# Tuning a minibinder against an OmpR family response regulator

The starting design was a helical minibinder of 67 residues, set against a DNA-binding response regulator of the OmpR family.

Target sequence: MPYTILVADDEPAIRTMLEVILSADGHEIVAVPDGKAALDYLRDHTPDVMLLDIKMPHMDGFEICSRVKRVKRLRDTPVLLLTGFDDDQTRDHAKLVGADDIVYKPLSGKNLRGRVNQLVAARRP

Starting binder: SEEDEEEDERHKENLRKALKIMLKYDSDEELILLKKSMIRFAKKKEKNPEKAIKALEELIEEKKKEQ

The two are predicted to dock like this:
């Protein structure tokens, strides 16, 4: 059963890696290079899952997550935030904006696919 | 066509970088699955998928010889 996954990361190699990993389960991946492109996509589409890099130019993943969770059409879509660094401030901020998961880069592909699949399965009874 | 060749090399380099990350953090069994996914990705996204696939296969083989 194919799902649509929005992926936002400003590093082209990371975007490619995420697309390869997540498409291994047959999902459709929409990969965008920044927060503005992510919001442009979200104006007209409702993905099944969002993977958002926290550090992106112009609008970071926290801000996008916060906006998504305030919009009725989008607020039940699971949001997984990606970060290169683990610190308490980042984890606390992710909880504040309502993120459904936070994971550190780099992450094994099997582990990432497992987390994404769990979020989608919990949403879809 | 010259700009197309330059863009193809950039896309190929992005694939190589992605593979190197996955080779570092994934098991041999996972890499079999990801190799299939990378081939599908290259056929779908690359203008010259044959060159990209060959480069990926060479990198995988090189990694096996090192470790």
């Amino acid at each position: 059963m194919p799902y649509t996954i929005l992926v936002a990361d400003d590093e082209p190699a990371i975007r490619t890696m995420l697309e390869v990993i997540l498409s291994a389960d047959g999902h459709e991946i929409v990969a965008v290079p920044d927060g503005k492109a992510a919001l442009d996509y979200l104006r007209d589409h409702t993905p099944d899952v969002m993977l958002l890099d926290i550090k992106m130019p112009h609008m970071d993943g926290f801000e996008i997550c916060s906006r998504v969770k305030r919009v009725k059409r989008l607020r039940d879509t699971p949001v997984l935030l990606l970060t290169g660094f683990d610190d308490d401030q980042t984890r606390d901020h992710a909880k504040l904006v309502g993120a459904d998961d936070i994971v550190y880069k780099p992450l094994s592909g099997k582990n990432l696919r497992g987390r994404v699949n769990q979020l989608v399965a919990a949403r879809r009874p | 066509s010259e700009e197309d060749e330059e863009e193809d090399e950039r896309h190929k380099e992005n694939l190589r970088k992605a593979l190197k990350i996955m080779l570092k953090y994934d098991s041999d069994e996972e890499l079999i699955l990801l190799k299939k996914s990378m081939i599908r990705f290259a056929k779908k996204k690359e203008k010259n998928p044959e060159k990209a696939i060959k480069a990926l296969e060479e990198l995988i083989e090189e990694k096996k010889k090192e470790q």

The binder's first two helices lay over a largely hydrophobic target surface that included M17, V20, I21 and A24. The loop between them met target S108 and G109, while binder E30, K44 and K45 formed salt bridges with target R113, E28 and E19, respectively.

All structures and outcomes here were computed, not measured, and real binding may differ. Each mutant was built on and compared with the best design so far, called the reference.

## 1. L15E

With L15E, predicted binding appeared greatly diminished. Binder L15, in helix 1, had only grazed target T16, yet the mutant could not be placed with confidence. A charge may be poorly tolerated so near the hydrophobic surface.

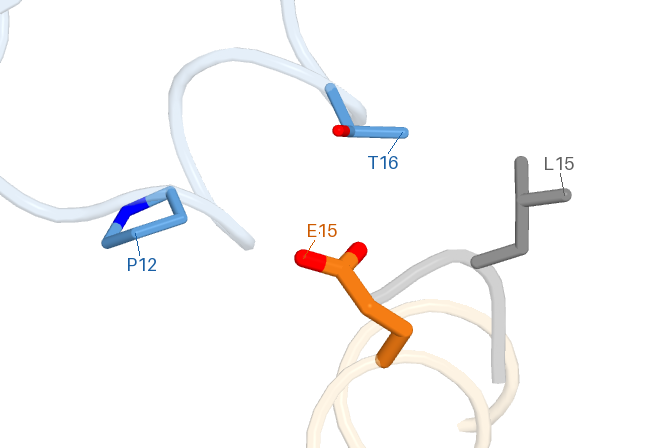
L15E overlaid on the reference pose near target P12 and T16, with the old side chain gray, the new one orange and target residues blue. Each close-up shows one of several predicted models, with close polar atoms joined by dashes; only those that persist from model to model count as bonds in the text.

## 2. Y25H and K45R

Y25H and K45R left the modelled binder no more or less sticky. Histidine rested against target P106 as tyrosine had, and arginine preserved the salt bridge to target E19. The chemistry was largely conserved, and neither change was kept.

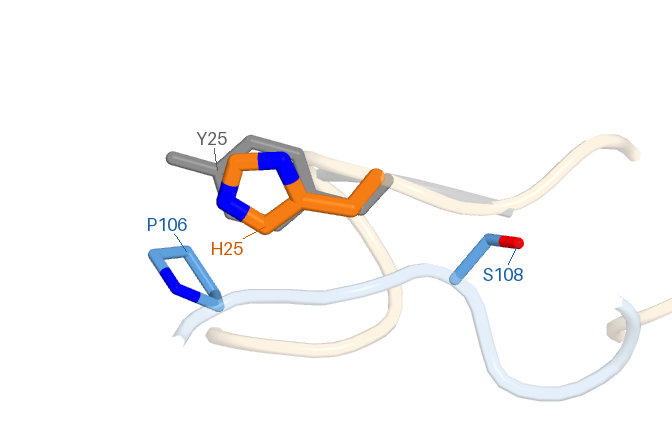
Y25H beside target P106 and S108.

## 3. N14D

For N14D, binding was expected to be stronger than the reference's. This helix 1 position kept its contact with target P12 and also reached T16. A negative charge may suit the start of that target helix. The mutant became the reference.

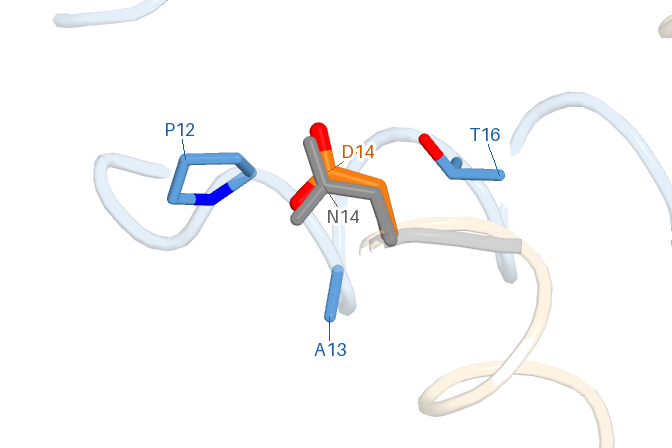
N14D with target P12, A13 and T16.

## 4. D26S

The D26S mutant's predicted engagement faded sharply. In the binder's loop, aspartate had hydrogen-bonded to target S108 and the backbone of G109. Serine held no lasting contact, perhaps because it is shorter and uncharged.

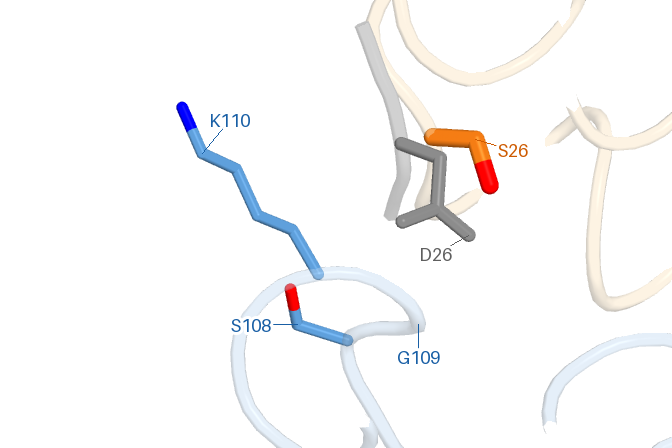
D26S near target S108, G109 and K110.

## 5. Y25E

With Y25E, computed binding appeared much weaker. The tyrosine ending binder helix 1 had leaned on target P106, whereas the mutant found no reliable placement. Aromatic rings stack well on proline, and glutamate offers no such face.

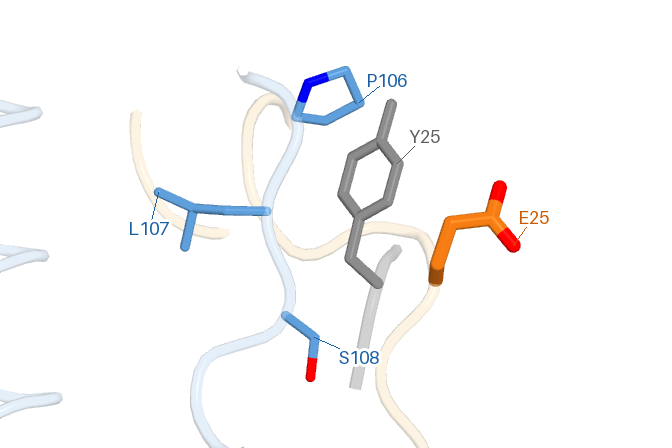
Y25E beside target P106, L107 and S108.

## 6. A18I and S37Y

Together, A18I and S37Y made the binder far less sticky in the prediction. Binder A18 had touched target M17, while binder S37 had nestled against target V20 and A24, hydrogen-bonding to S23 and the V20 backbone. No convincing pose remained. Either larger side chain could have crowded the interface.

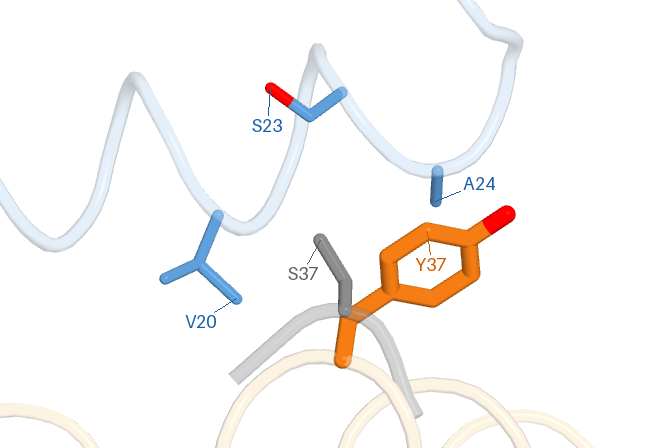
S37Y with target V20, S23 and A24.

## 7. Y25V

For Y25V, binding was expected to fall far below the reference's. Valine lost target P106, which binder K24 touched instead, and binder D26 lost its hydrogen bond to target G109. The ring may therefore also help position the neighbouring loop.

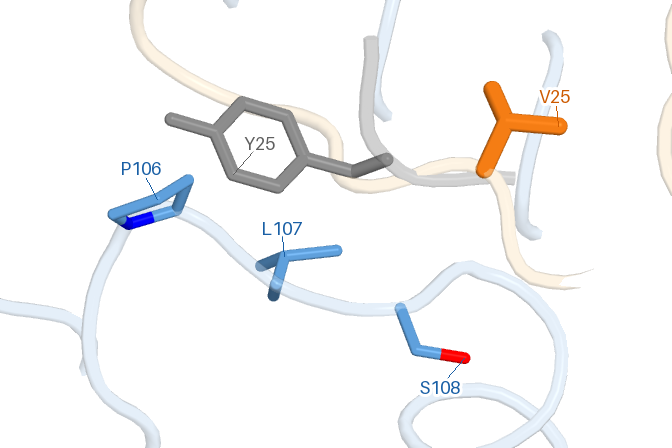
Y25V near target P106, L107 and S108.

## 8. D26E

The D26E mutant's predicted engagement intensified. Glutamate gave up the hydrogen bond to target S108 but still touched it and bonded to the G109 backbone. Binder L34 gained target V20 and binder K44 paired with target E19, while binder M22 lost target I21. The longer side chain may have let the helices settle differently. D26E was carried forward.

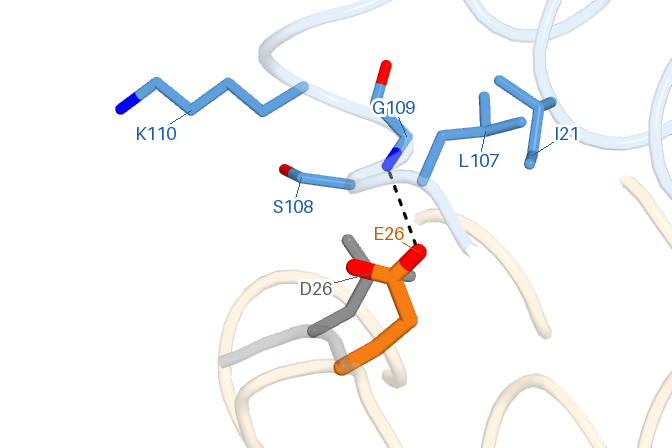
D26E with target I21, S108, G109 and K110.

## 9. S37A and A55I

With S37A and A55I, modelled binding appeared severely reduced. Binder A37 still touched target A24 but lacked serine's hydrogen bonds, and binder L15, L34 and K44 lost contacts too. Position 55, in binder helix 3, had no stable target contact either way. The missing hydroxyl is a plausible cause, though the changes were not separated.

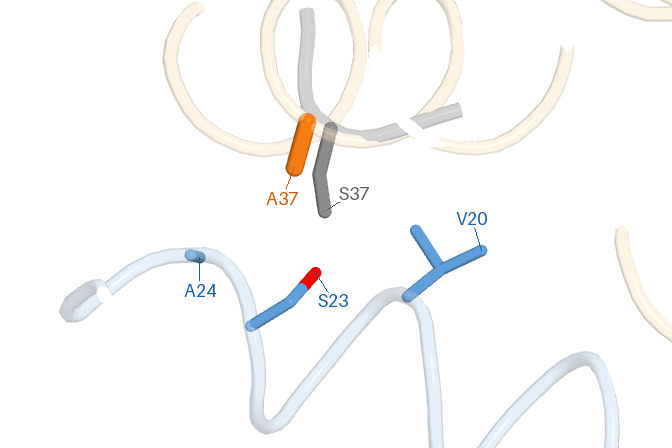
S37A beside target V20, S23 and A24.

## 10. R40K

R40K left the binder's predicted stickiness about the same. The helix 2 arginine had only brushed target S23 and A24, and lysine made no lasting contact. Binder L34 lost target V20 and binder K44 lost target E19, at little apparent cost. The reference stood.

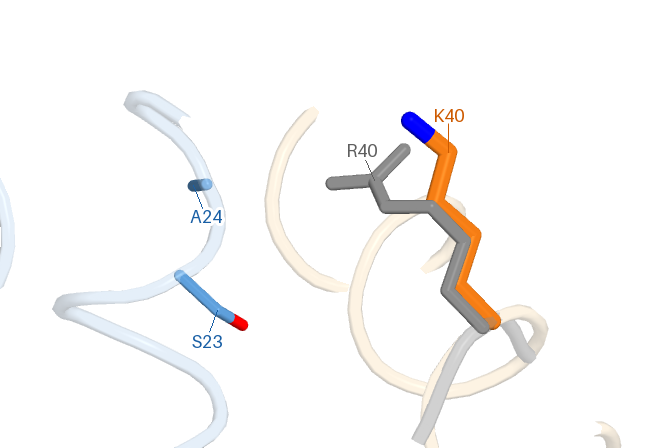
R40K near target S23 and A24.

## 11. L15E

For L15E on the updated reference, binding was expected to be much weaker. Leucine had by now settled against target T16, whereas glutamate merely skimmed target A13. Binder K44 and K45 both lost their salt bridges to target E19, suggesting a disturbance that spread to helix 2.

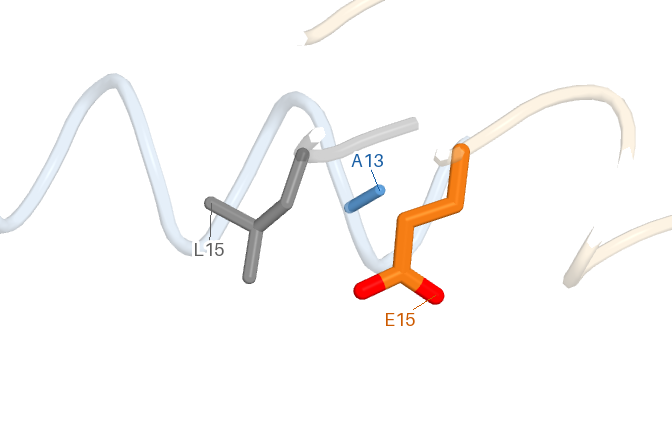
L15E near target A13, with the old binder overlaid on the new pose.

## 12. D14N and L31I

With D14N and L31I, predicted engagement grew stronger. The restored asparagine touched target P12, as aspartate had, and position 31 in binder helix 2 made no steady target contact before or after. The contacts did not explain the gain, and neither change could be credited alone. Both entered the reference.

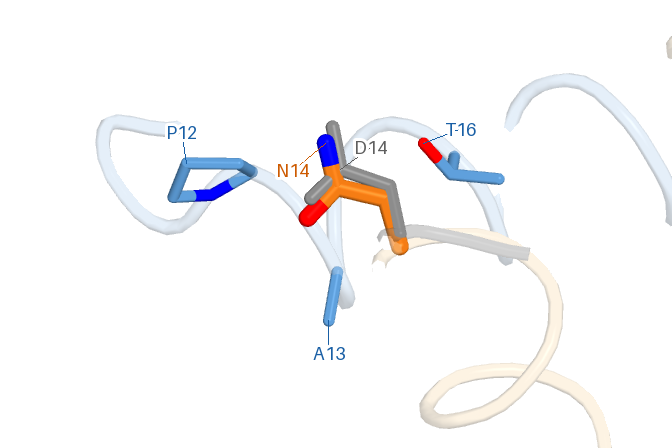
D14N with target P12, A13 and T16.

## 13. E26L

In the presence of E26L, computed binding appeared greatly diminished, and the binder's placement became uncertain. Leucine's side chain cannot accept glutamate's hydrogen bond from the target G109 backbone, which again suggested that this bond anchored the loop.

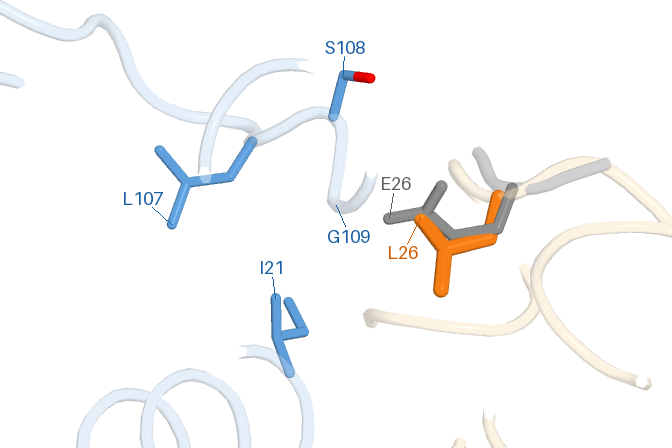
E26L near target I21, L107, S108 and G109.

## 14. K35Y

K35Y rendered the modelled binder far less sticky. Neither residue at this helix 2 position held on to the target. Binder N14 gained target A13 and binder E30 gained target G109, so the contacts left the decline unexplained.

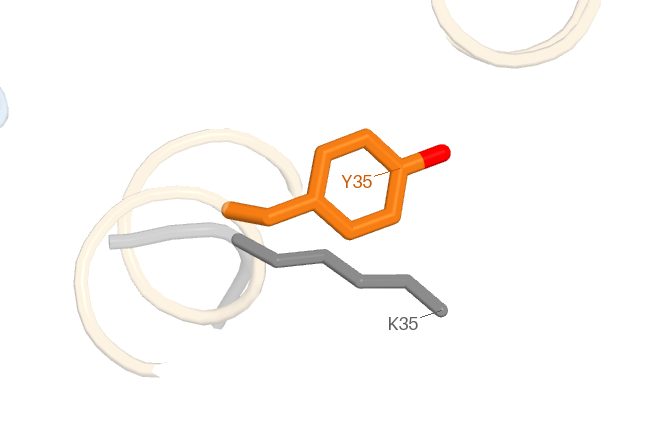
K35Y, with no target residue near enough to be drawn.

## 15. M22P and S37W

For M22P with S37W, binding was expected to be far weaker, and no dependable pose emerged. Binder M22 had covered target M17, V20 and I21, and binder S37 had bonded to target V20 and S23. Proline may have distorted helix 1, tryptophan may not have fitted, or both.

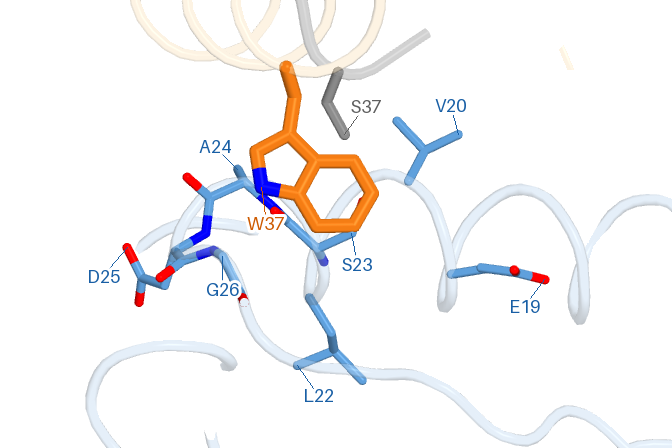
S37W overlaid on the reference pose near target V20, S23 and A24.

## 16. I21L

The I21L mutant's predicted engagement dropped steeply. Both isomers touched target M17 from binder helix 1, although binder L15 lost target T16. Side-chain shape may matter here, but the contacts hardly accounted for so large an effect.

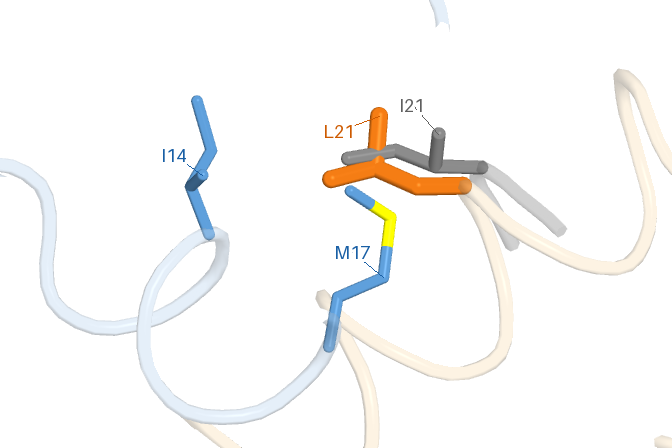
Binder I21L beside target I14 and M17.

## 17. A18G

With A18G, predicted binding appeared much reduced. Alanine had sat against target M17, while glycine only grazed target A13 and M17. Removing the methyl group probably loosened the fit and may have destabilised helix 1.

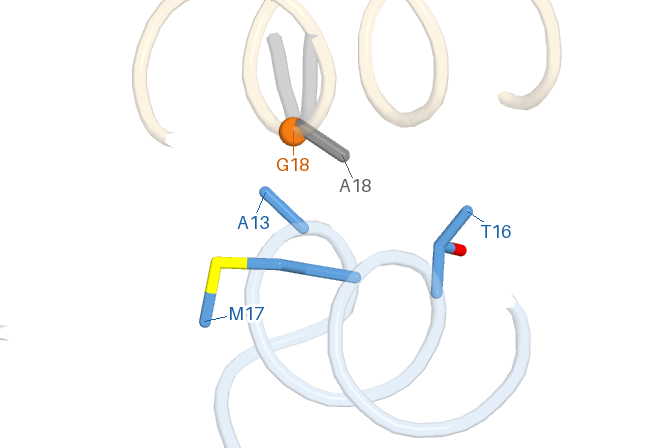
A18G with target A13, T16 and M17.

## 18. F41N

F41N made the binder much less sticky in the prediction. From helix 2, phenylalanine had spanned target T16, E19 and V20. Asparagine instead hydrogen-bonded to target S23, and binder L15 lost target T16. The polar bond apparently could not replace the ring's broad coverage.

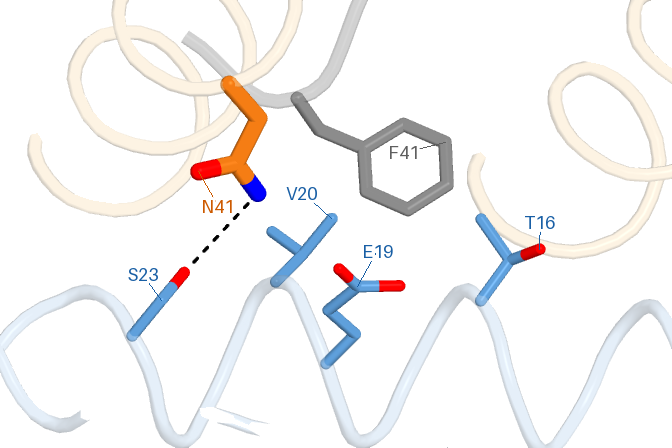
F41N with target T16, E19, V20 and S23.

## The best design and what the target wants

Mutant 12 was the best overall, with predicted binding far stronger than the starting design's. Because position 14 had reverted, it differed from the start only by D26E and L31I.

Final binder: SEEDEEEDERHKENLRKALKIMLKYESDEEIILLKKSMIRFAKKKEKNPEKAIKALEELIEEKKKEQ

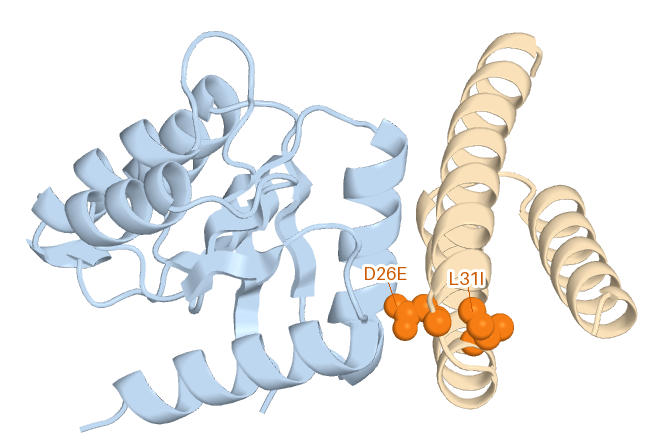
The final complex, with the target pale blue, the binder pale orange and the D26E and L31I side chains as orange spheres.

The predictions favor a nonpolar binder face over target T16, M17, V20 and I21: leucine at 15, alanine at 18, isoleucine at 21 and phenylalanine at 41. Binder M22, L33, L34 and M38 completed that face but were never changed alone. The predictions also favor a ring at binder position 25 against target P106, and an acidic residue at 26, preferably glutamate, reaching the target G109 backbone.

Small, hydrogen-bonding serine appears preferred at binder position 37, and I31 belonged to the best design, though both were examined only through paired changes. At the rim, binder E30 and a positive residue at 45 complemented target R113 and E19.

The predictions argue against glutamate at binder positions 15 or 25, losing the rings at 25 and 41 or the carboxylate at 26, and probably adding bulk at 18 or 37 or proline at 22. Even a conservative change such as I21L, or one outside the contact surface such as K35Y, can carry a large predicted cost.